The target is the gamma subunit of sarcosine oxidase from Rhodobacterales.

Target sequence: MHDLAPLTALGATTPRCDTIGTITIAENPDVALASVAARRGQSAPCAAALAAWLDAPAPGIAEHSGTHMAAFWLGPDMWMLEAPFATREGMAQDLAQRLKGMASVTEQTDAWARFDLSGDGLADMLARLTNLDLATLPQRFARRTVMEHVGCYLLRRDAGYSIYGPRSSAGSLHHALRLAAGAL

Starting minibinder sequence: SPLRKKNAFYMVELLDEKYPSPDVPYVSAVELQNADGKLKVFVYVRPKGAKYARDPDTDKDPDNITVTENPDGTYTILVKDPKGPITITVRALD

In silico complex, binder last:
């Protein structure tokens, strides 16, 4: 029996990386993802366990925290955990054990496509795509938004931005990002 | 139905999930969306040791995916996969 080939969200065997003017748009499929939703009455123990997992405070409202082990806020009592896929493919199972009784943990790695933006002019590019007023937001913000009818999460990183959209919409989101970069 | 927003994508909770492991092929994600008033379901499977997920060929044969809406508002999804049938139950989160 012949398996279908494993592919990136954009349908290729290697991640895509486009440079348009000063802006680089890089598909990043190398991140393990798991969602954590605290159970009723478990918000404080869950946040404390997440802080220990991250070796950093659990994310504040509409913010992200951590580095190699990282997380961003999805909503009240709900976080997305991020880690390098190469070493943390089993992260959701590990989190489910660590957070047993405190939270519902769901594997998310293959539900999302991530694009990392770098270079000059990112604020002008993103102003074409999102209604978020980036200048008023915290340095490490993580906000849900819509870009050309695609719901996504936009995160400001130390050296650029990351965008998570549904894997099934990766092509549409990537197209919108390329057009916005090209219009600068 | 809980999926009333057009072209909406949902955070999905896998209710009977098996967590991924490099040693076991598994359903690694489900997406639910309202595509012009129709529920569209994407299921992703990660073969053992695979660098990326693969999707079942769901759009080429509609009989590959069977979706049942349960009385409690969850969905039971049966997937005909070349490596054997897969059954999962999911909840869409807003």
């Amino acid at each position: 029996m012949h398996d279908l080939a494993p592919l990136t969200a954009l349908g290729a065997t290697t991640p895509r990386c486009d440079t348009i003017g000063t802006i680089t748009i890089a598909e990043n499929p190398d991140v393990a993802l798991a969602s954590v939703a605290a159970r009723r009455g478990q918000s404080a123990p869950c946040a404390a366990a997440l802080a220990a997992w991250l070796d950093a405070p659990a994310p504040g409202i509409a913010e992200h925290s951590g580095t190699h082990m990282a997380a961003f806020w999805l909503g009240p009592d709900m976080w997305m955990l991020e880690a390098p896929f190469a070493t943390r493919e089993g992260m959701a199972q590990d989190l489910a054990q660590r957070l047993k009784g405190m939270a519902s943990v769901t594997e998310q790695t293959d539900a999302w496509a991530r694009f990392d933006l770098s270079g000059d002019g990112l604020a002008d590019m993103l102003a074409r795509l999102t209604n978020l007023d980036l200048a008023t937001l915290p340095q490490r913000f993580a906000r849900r938004t819509v870009m050309e009818h695609v719901g996504c999460y936009l995160l400001r990183r130390d050296a650029g931005y990351s965008i998570y959209g549904p894997r099934s919409s990766a092509g549409s989101l990537h197209h919108a990002l390329r057009l916005a970069a090209g219009a600068l | 139905s809980p999926l009333r927003k057009k072209n909406a994508f949902y955070m999905v909770e896998l209710l009977d999930e098996k967590y991924p492991s490099p040693d076991v092929p598994y359903v690694s994600a489900v997406e639910l969306q309202n595509a012009d008033g129709k529920l569209k379901v994407f299921v992703y499977v990660r073969p053992k040791g695979a660098k990326y997920a693969r999707d079942p060929d769901t759009d080429k044969d509609p009989d590959n995916i069977t979706v049942t809406e349960n009385p409690d508002g969850t969905y039971t999804i049966l997937v005909k996969d070349p490596k054997g049938p897969i059954t999962i139950t999911v909840r869409a989160l807003d």

Every structure and binding outcome here comes from computation, not from experiment.

## Arg54Tyr

What happens when the binder's loop residue Arg54 becomes tyrosine? The variant ranks far worse than the starting design. Arg54 rests against target Leu4, and with tyrosine there the binder cannot be placed reliably. The site may need arginine's flexibility or charge, though that contact alone does not explain so large a drop.

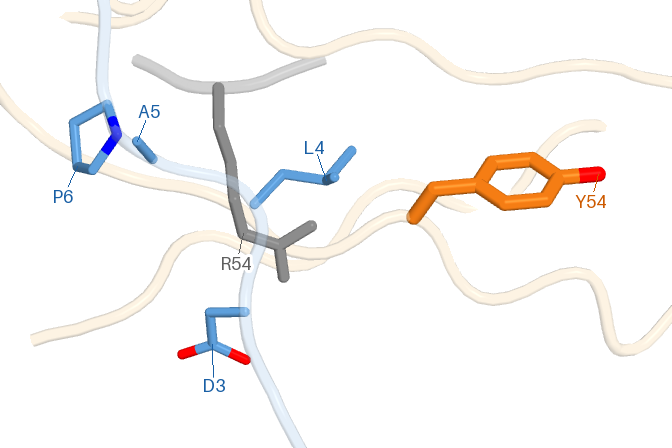
Arg54Tyr overlaid on the earlier pose near target Asp3, Leu4, Ala5 and Pro6, with the old side chain gray, the new one orange and target residues blue. Dashes in these pictures mark polar contacts in a single prediction; the text goes by what most predictions agree on, which may be fewer bonds.

## Tyr52Arg

How does Tyr52Arg fare in the same loop? The ranking is essentially unchanged, so tyrosine stays. Both side chains lie against target Pro6, Leu7, Thr8 and Pro29. Arginine adds a salt bridge to target Asp30, and binder Met11 picks up target Ser35, but these additions apparently bring no net advantage over the aromatic ring.

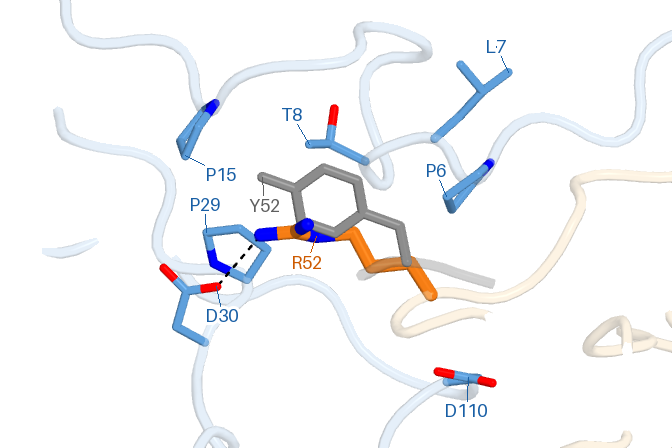
Tyr52Arg among target residues including Pro6, Leu7, Thr8, Pro29 and Asp30.

## Tyr19Ala

What does shortening a loop side chain with Tyr19Ala do? It is predicted to boost binding, and this variant becomes the best design so far. Tyrosine touches target Ala92, Gln93 and Ala96 and hydrogen-bonds to the Val105 backbone, whereas alanine makes no lasting contact. The contacts do not explain the gain; perhaps the bulky ring hinders the fit elsewhere.

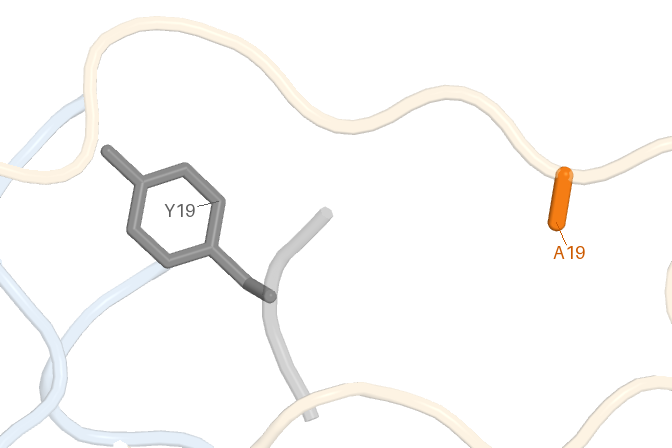
Tyr19Ala with the old binder overlaid on the new pose and no target residue near enough to draw.

## Tyr26Arg + Glu31Met

Where does Tyr26Arg + Glu31Met, pairing a loop mutation with one in strand 3, land? It ranks higher, and both mutations carry forward. Position 26 gives up a hydrogen bond to target Glu89 and has no steady partner as arginine.

Met31 loses glutamate's hydrogen bonds to target Arg167 and Ser168, keeps its contact with Ala111 and Pro166, and reaches Trp112. A flexible, nonpolar side chain plausibly suits this hydrophobic patch better than a charge, which is costly to bury. Since the mutations arrive together, neither can take the credit alone.

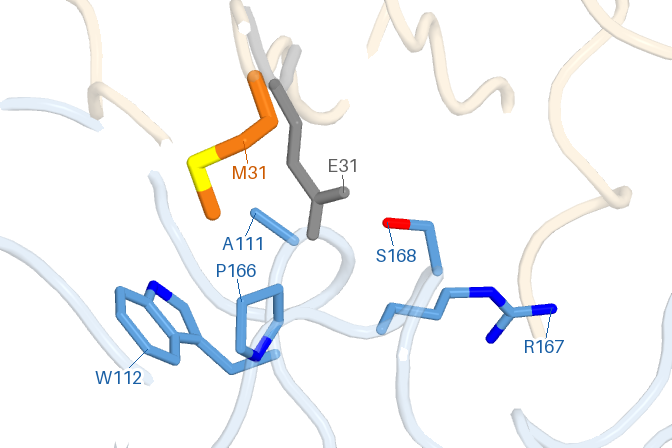
Glu31Met beside target Ala111, Trp112, Pro166, Arg167 and Ser168.

## Ala29Gly

What comes of removing a methyl group from strand 3 with Ala29Gly? The modelled interface improves, making this the best design so far. Alanine sits against target Asp110 and Ala111, while glycine only grazes them and Glu107.

Elsewhere, binder Leu14 gains packing and a backbone hydrogen bond with target Thr106, and binder Arg26 meets target Gln93, although binder Tyr52 leaves target Pro6. Losing the methyl may let the neighboring strands settle closer to the target.

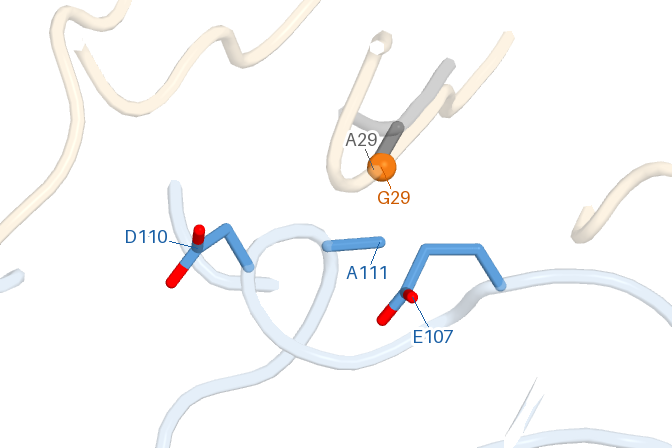
Ala29Gly next to target Glu107, Asp110 and Ala111.

## Asp55Leu

How does the design respond to the loop mutation Asp55Leu? It ranks far lower than the best design so far. Asp55 forms a salt bridge with target Arg167, which uncharged leucine cannot do, and no dependable binding arrangement emerges. That charge pair probably helps anchor the loop.

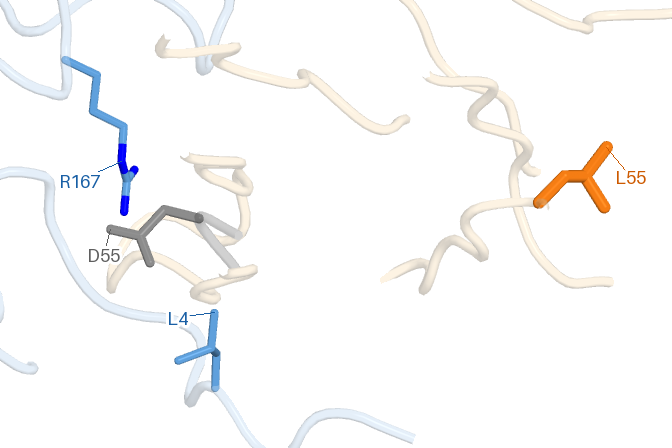
Asp55Leu superimposed on the earlier pose, with target Leu4 and Arg167.

## Tyr52Trp

What does a larger ring do in the loop, as in Tyr52Trp? The variant ranks worse. Tryptophan keeps tyrosine's contacts with target Leu7, Thr8, Thr13 and Pro29, adds Pro6, Pro15 and Asp30, and hydrogen-bonds to the Thr13 backbone.

However, binder Leu14 and Arg26 lose their packing, and binder Arg54 loses its hydrogen bond to the target's Leu4 backbone. The extra local contact seems to come at the expense of the wider fit.

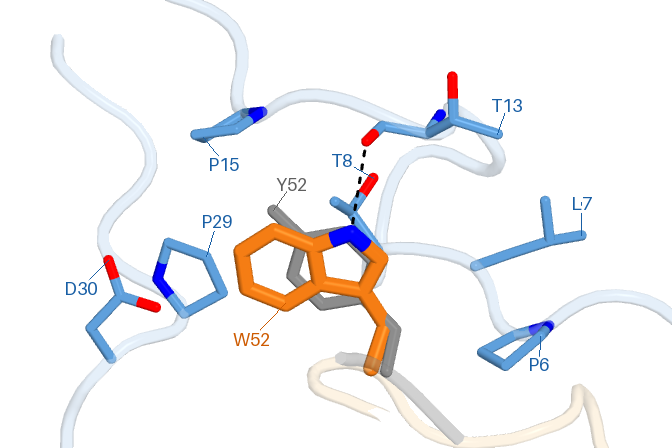
Tyr52Trp with target Pro6, Leu7, Thr8, Thr13, Pro15, Pro29 and Asp30.

## Gly29Val + Val30Ile

What follows when strand 3 takes Gly29Val + Val30Ile? The modelled interface deteriorates sharply. Val29 only brushes target Ala111, while Ile30 goes beyond valine's faint contact to lie against target Ala111, Trp112 and Pro166.

The binder shifts, bringing its Phe9 to target Trp112 and Arg144 but costing its Ser28 the backbone hydrogen bonds with target Thr109 and Asp110. Added bulk may pry those backbones apart, though either mutation could be responsible.

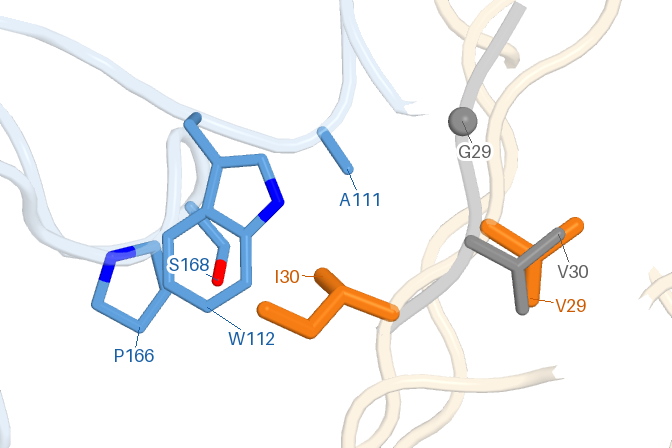
Gly29Val + Val30Ile near target Ala111, Trp112, Pro166 and Ser168, with the old binder overlaid on the new pose.

## Phe9His + Tyr44Asn

How does Phe9His + Tyr44Asn, in strands 1 and 4, compare? The pair is predicted to diminish binding greatly, and its placement on the target is uncertain. In the best design so far, Phe9 leans on target Pro166, and Tyr44 covers target Asp110, Ala111 and Arg167. Smaller, more polar side chains probably cannot replace that aromatic packing, but their separate effects are unknown.

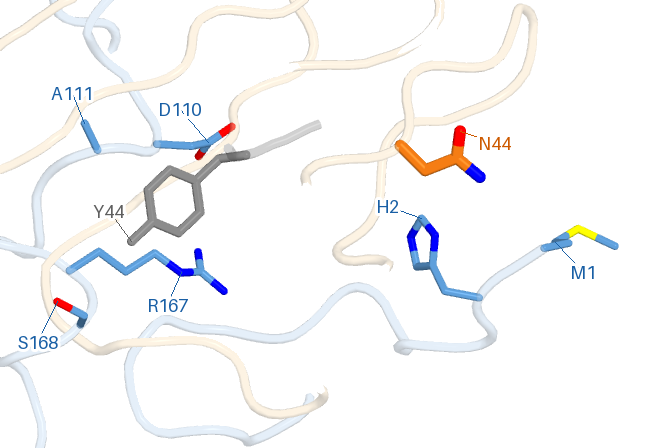
Tyr44Asn laid onto the earlier pose, near target residues including Asp110, Ala111, Arg167 and Ser168.

## Glu13His

What is the effect of Glu13His in strand 2? The variant ranks about level with the best design so far, and glutamate is kept. Histidine touches and hydrogen-bonds to target Ser104 just as glutamate does, suggesting that this contact does not depend on a negative charge.

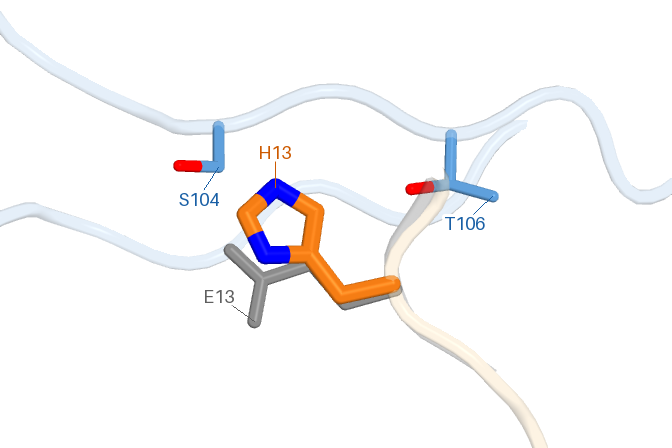
Glu13His alongside target Ser104 and Thr106.

## Tyr52Asn + Pro82Leu

Where do the loop mutations Tyr52Asn + Pro82Leu leave the design? It ranks lower. Asn52 touches target Pro6, Leu7 and Thr8 but no longer reaches Thr13 or Pro29, and Leu82 drops proline's contact with target Met1. The salt bridge between binder Asp55 and target Arg167 also disappears. Reduced packing may loosen the loops, with neither mutation singled out as the cause.

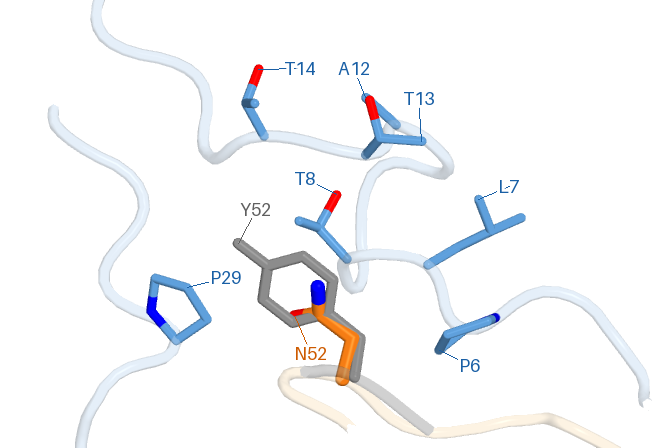
Tyr52Asn among target residues including Pro6, Leu7, Thr8, Thr13 and Pro29.

## Gly29Trp + Met31Tyr

What if strand 3 carries aromatic rings, through Gly29Trp + Met31Tyr? This variant ranks far worse and yields no trustworthy model of the complex. Gly29 lies close to target Glu107, Asp110 and Ala111, where tryptophan probably lacks room. Tyrosine may also fit target Ala111, Trp112 and Pro166 less readily than flexible methionine does, so either change could contribute.

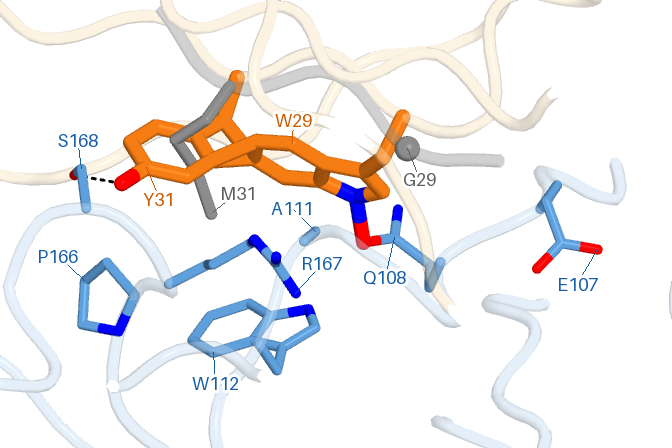
Gly29Trp + Met31Tyr overlaid on the earlier pose, with target residues including Glu107, Ala111, Trp112 and Pro166.

## Ala50Leu

How does a longer nonpolar side chain in the loop, Ala50Leu, perform? It is predicted to diminish binding. Leucine, like alanine, touches only target Pro6. Binder Tyr52 regains that proline, but binder Arg26 leaves target Gln93, and hydrogen bonds vanish from binder Ala53 to target Arg167 and from binder Arg54 to target Leu4. The larger group may nudge the loop out of position.

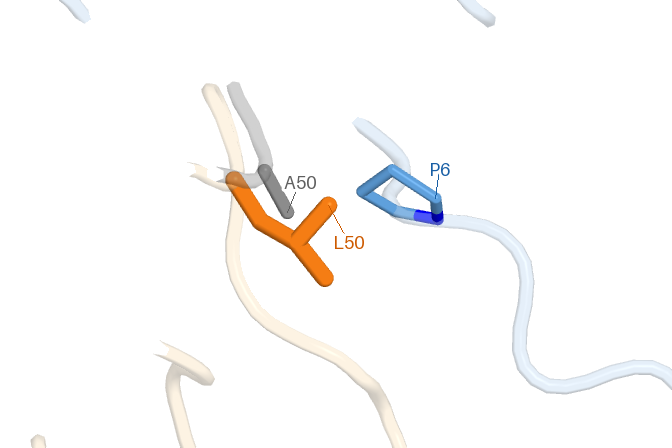
Ala50Leu beside target Pro6.

## Arg46Trp

What happens when Arg46Trp trades a loop charge for a ring? The modelled interface deteriorates. Tryptophan stays against target Phe85 and adds Thr109, but forfeits arginine's salt bridge with target Asp110. Binder Ala53 and Arg54 lose hydrogen bonds too. The added packing apparently cannot make up for these polar links.

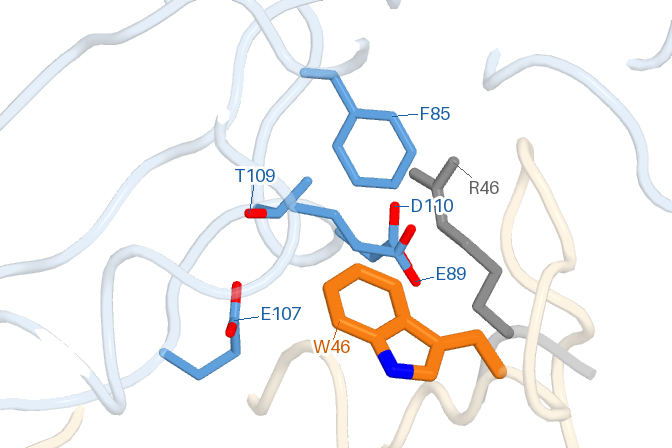
Arg46Trp with target Phe85, Glu89, Glu107, Thr109 and Asp110.

## Arg46Glu

And what does reversing that charge with Arg46Glu do? The variant ranks far lower, with no reliable pose to inspect. Where arginine pairs with target Asp110, glutamate would bring like charges together. Repulsion could explain why reversing the charge costs more than removing it.

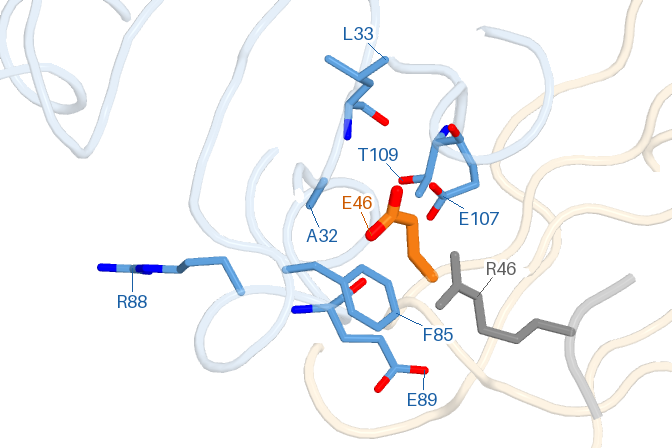
Arg46Glu superimposed on the earlier pose, near target residues including Phe85, Arg88, Glu89 and Glu107.

## Tyr52Arg in a different background

How does Tyr52Arg fare on the best design so far? This time it ranks worse. Arginine again forms a salt bridge with target Asp30, but lacks tyrosine's contact with target Thr13. Binder Ala50 comes away from target Pro6, and binder Ala53 and Arg54 lose hydrogen bonds. A previously neutral mutation may now be costly because it disturbs a loop that sits differently.

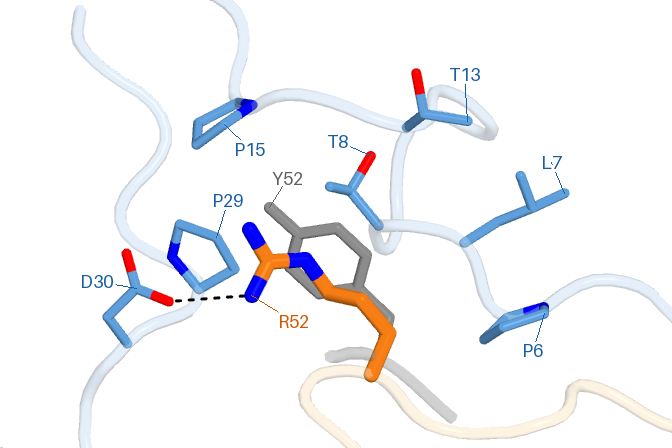
Tyr52Arg among target residues including Pro6, Thr13, Pro29 and Asp30.

## The overall best design

The best design carries Tyr19Ala + Tyr26Arg + Ala29Gly + Glu31Met. It ranks far higher than the start, and its interface is predicted with confidence.

Final sequence: SPLRKKNAFYMVELLDEKAPSPDVPRVSGVMLQNADGKLKVFVYVRPKGAKYARDPDTDKDPDNITVTENPDGTYTILVKDPKGPITITVRALD

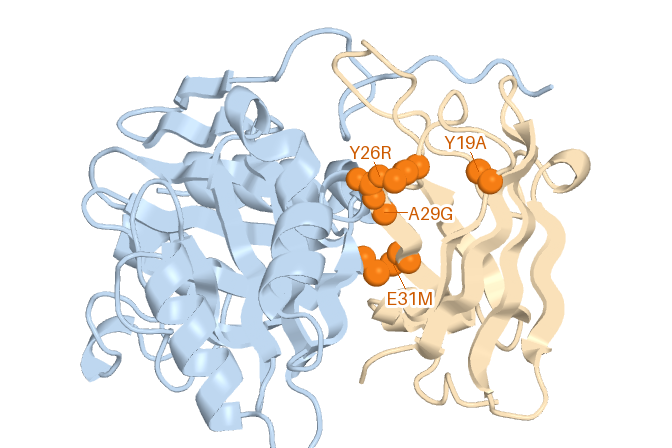
The final complex, with the target pale blue, the binder pale orange and side chains that differ from the start as orange spheres.

## What this target wants from a binder

The predictions favor close backbone contact, with binder Val12, Leu14 and Ser28 hydrogen-bonding along the target stretch from Thr106 to Asp110. They prefer glycine at binder position 29 and alanine over tyrosine at 19, while position 13 accepts glutamate or histidine. Around target Ala111, Trp112 and Pro166, the favored design supplies flexible, nonpolar Met11 and Met31 and aromatic Phe9 and Tyr44, though no variant isolates their roles.

In the binder's loop, the models favor positive Arg46 opposite target Asp110 and negative Asp55 opposite target Arg167. Small Ala50, aromatic Tyr52 and long, polar Arg54 hold the target's N-terminal segment.

The predictions argue against removing those salt bridges, crowding strand 3 or enlarging binder positions 50 and 52. A side chain that touches more of the target can still rank lower when hydrogen bonds and packing are lost elsewhere.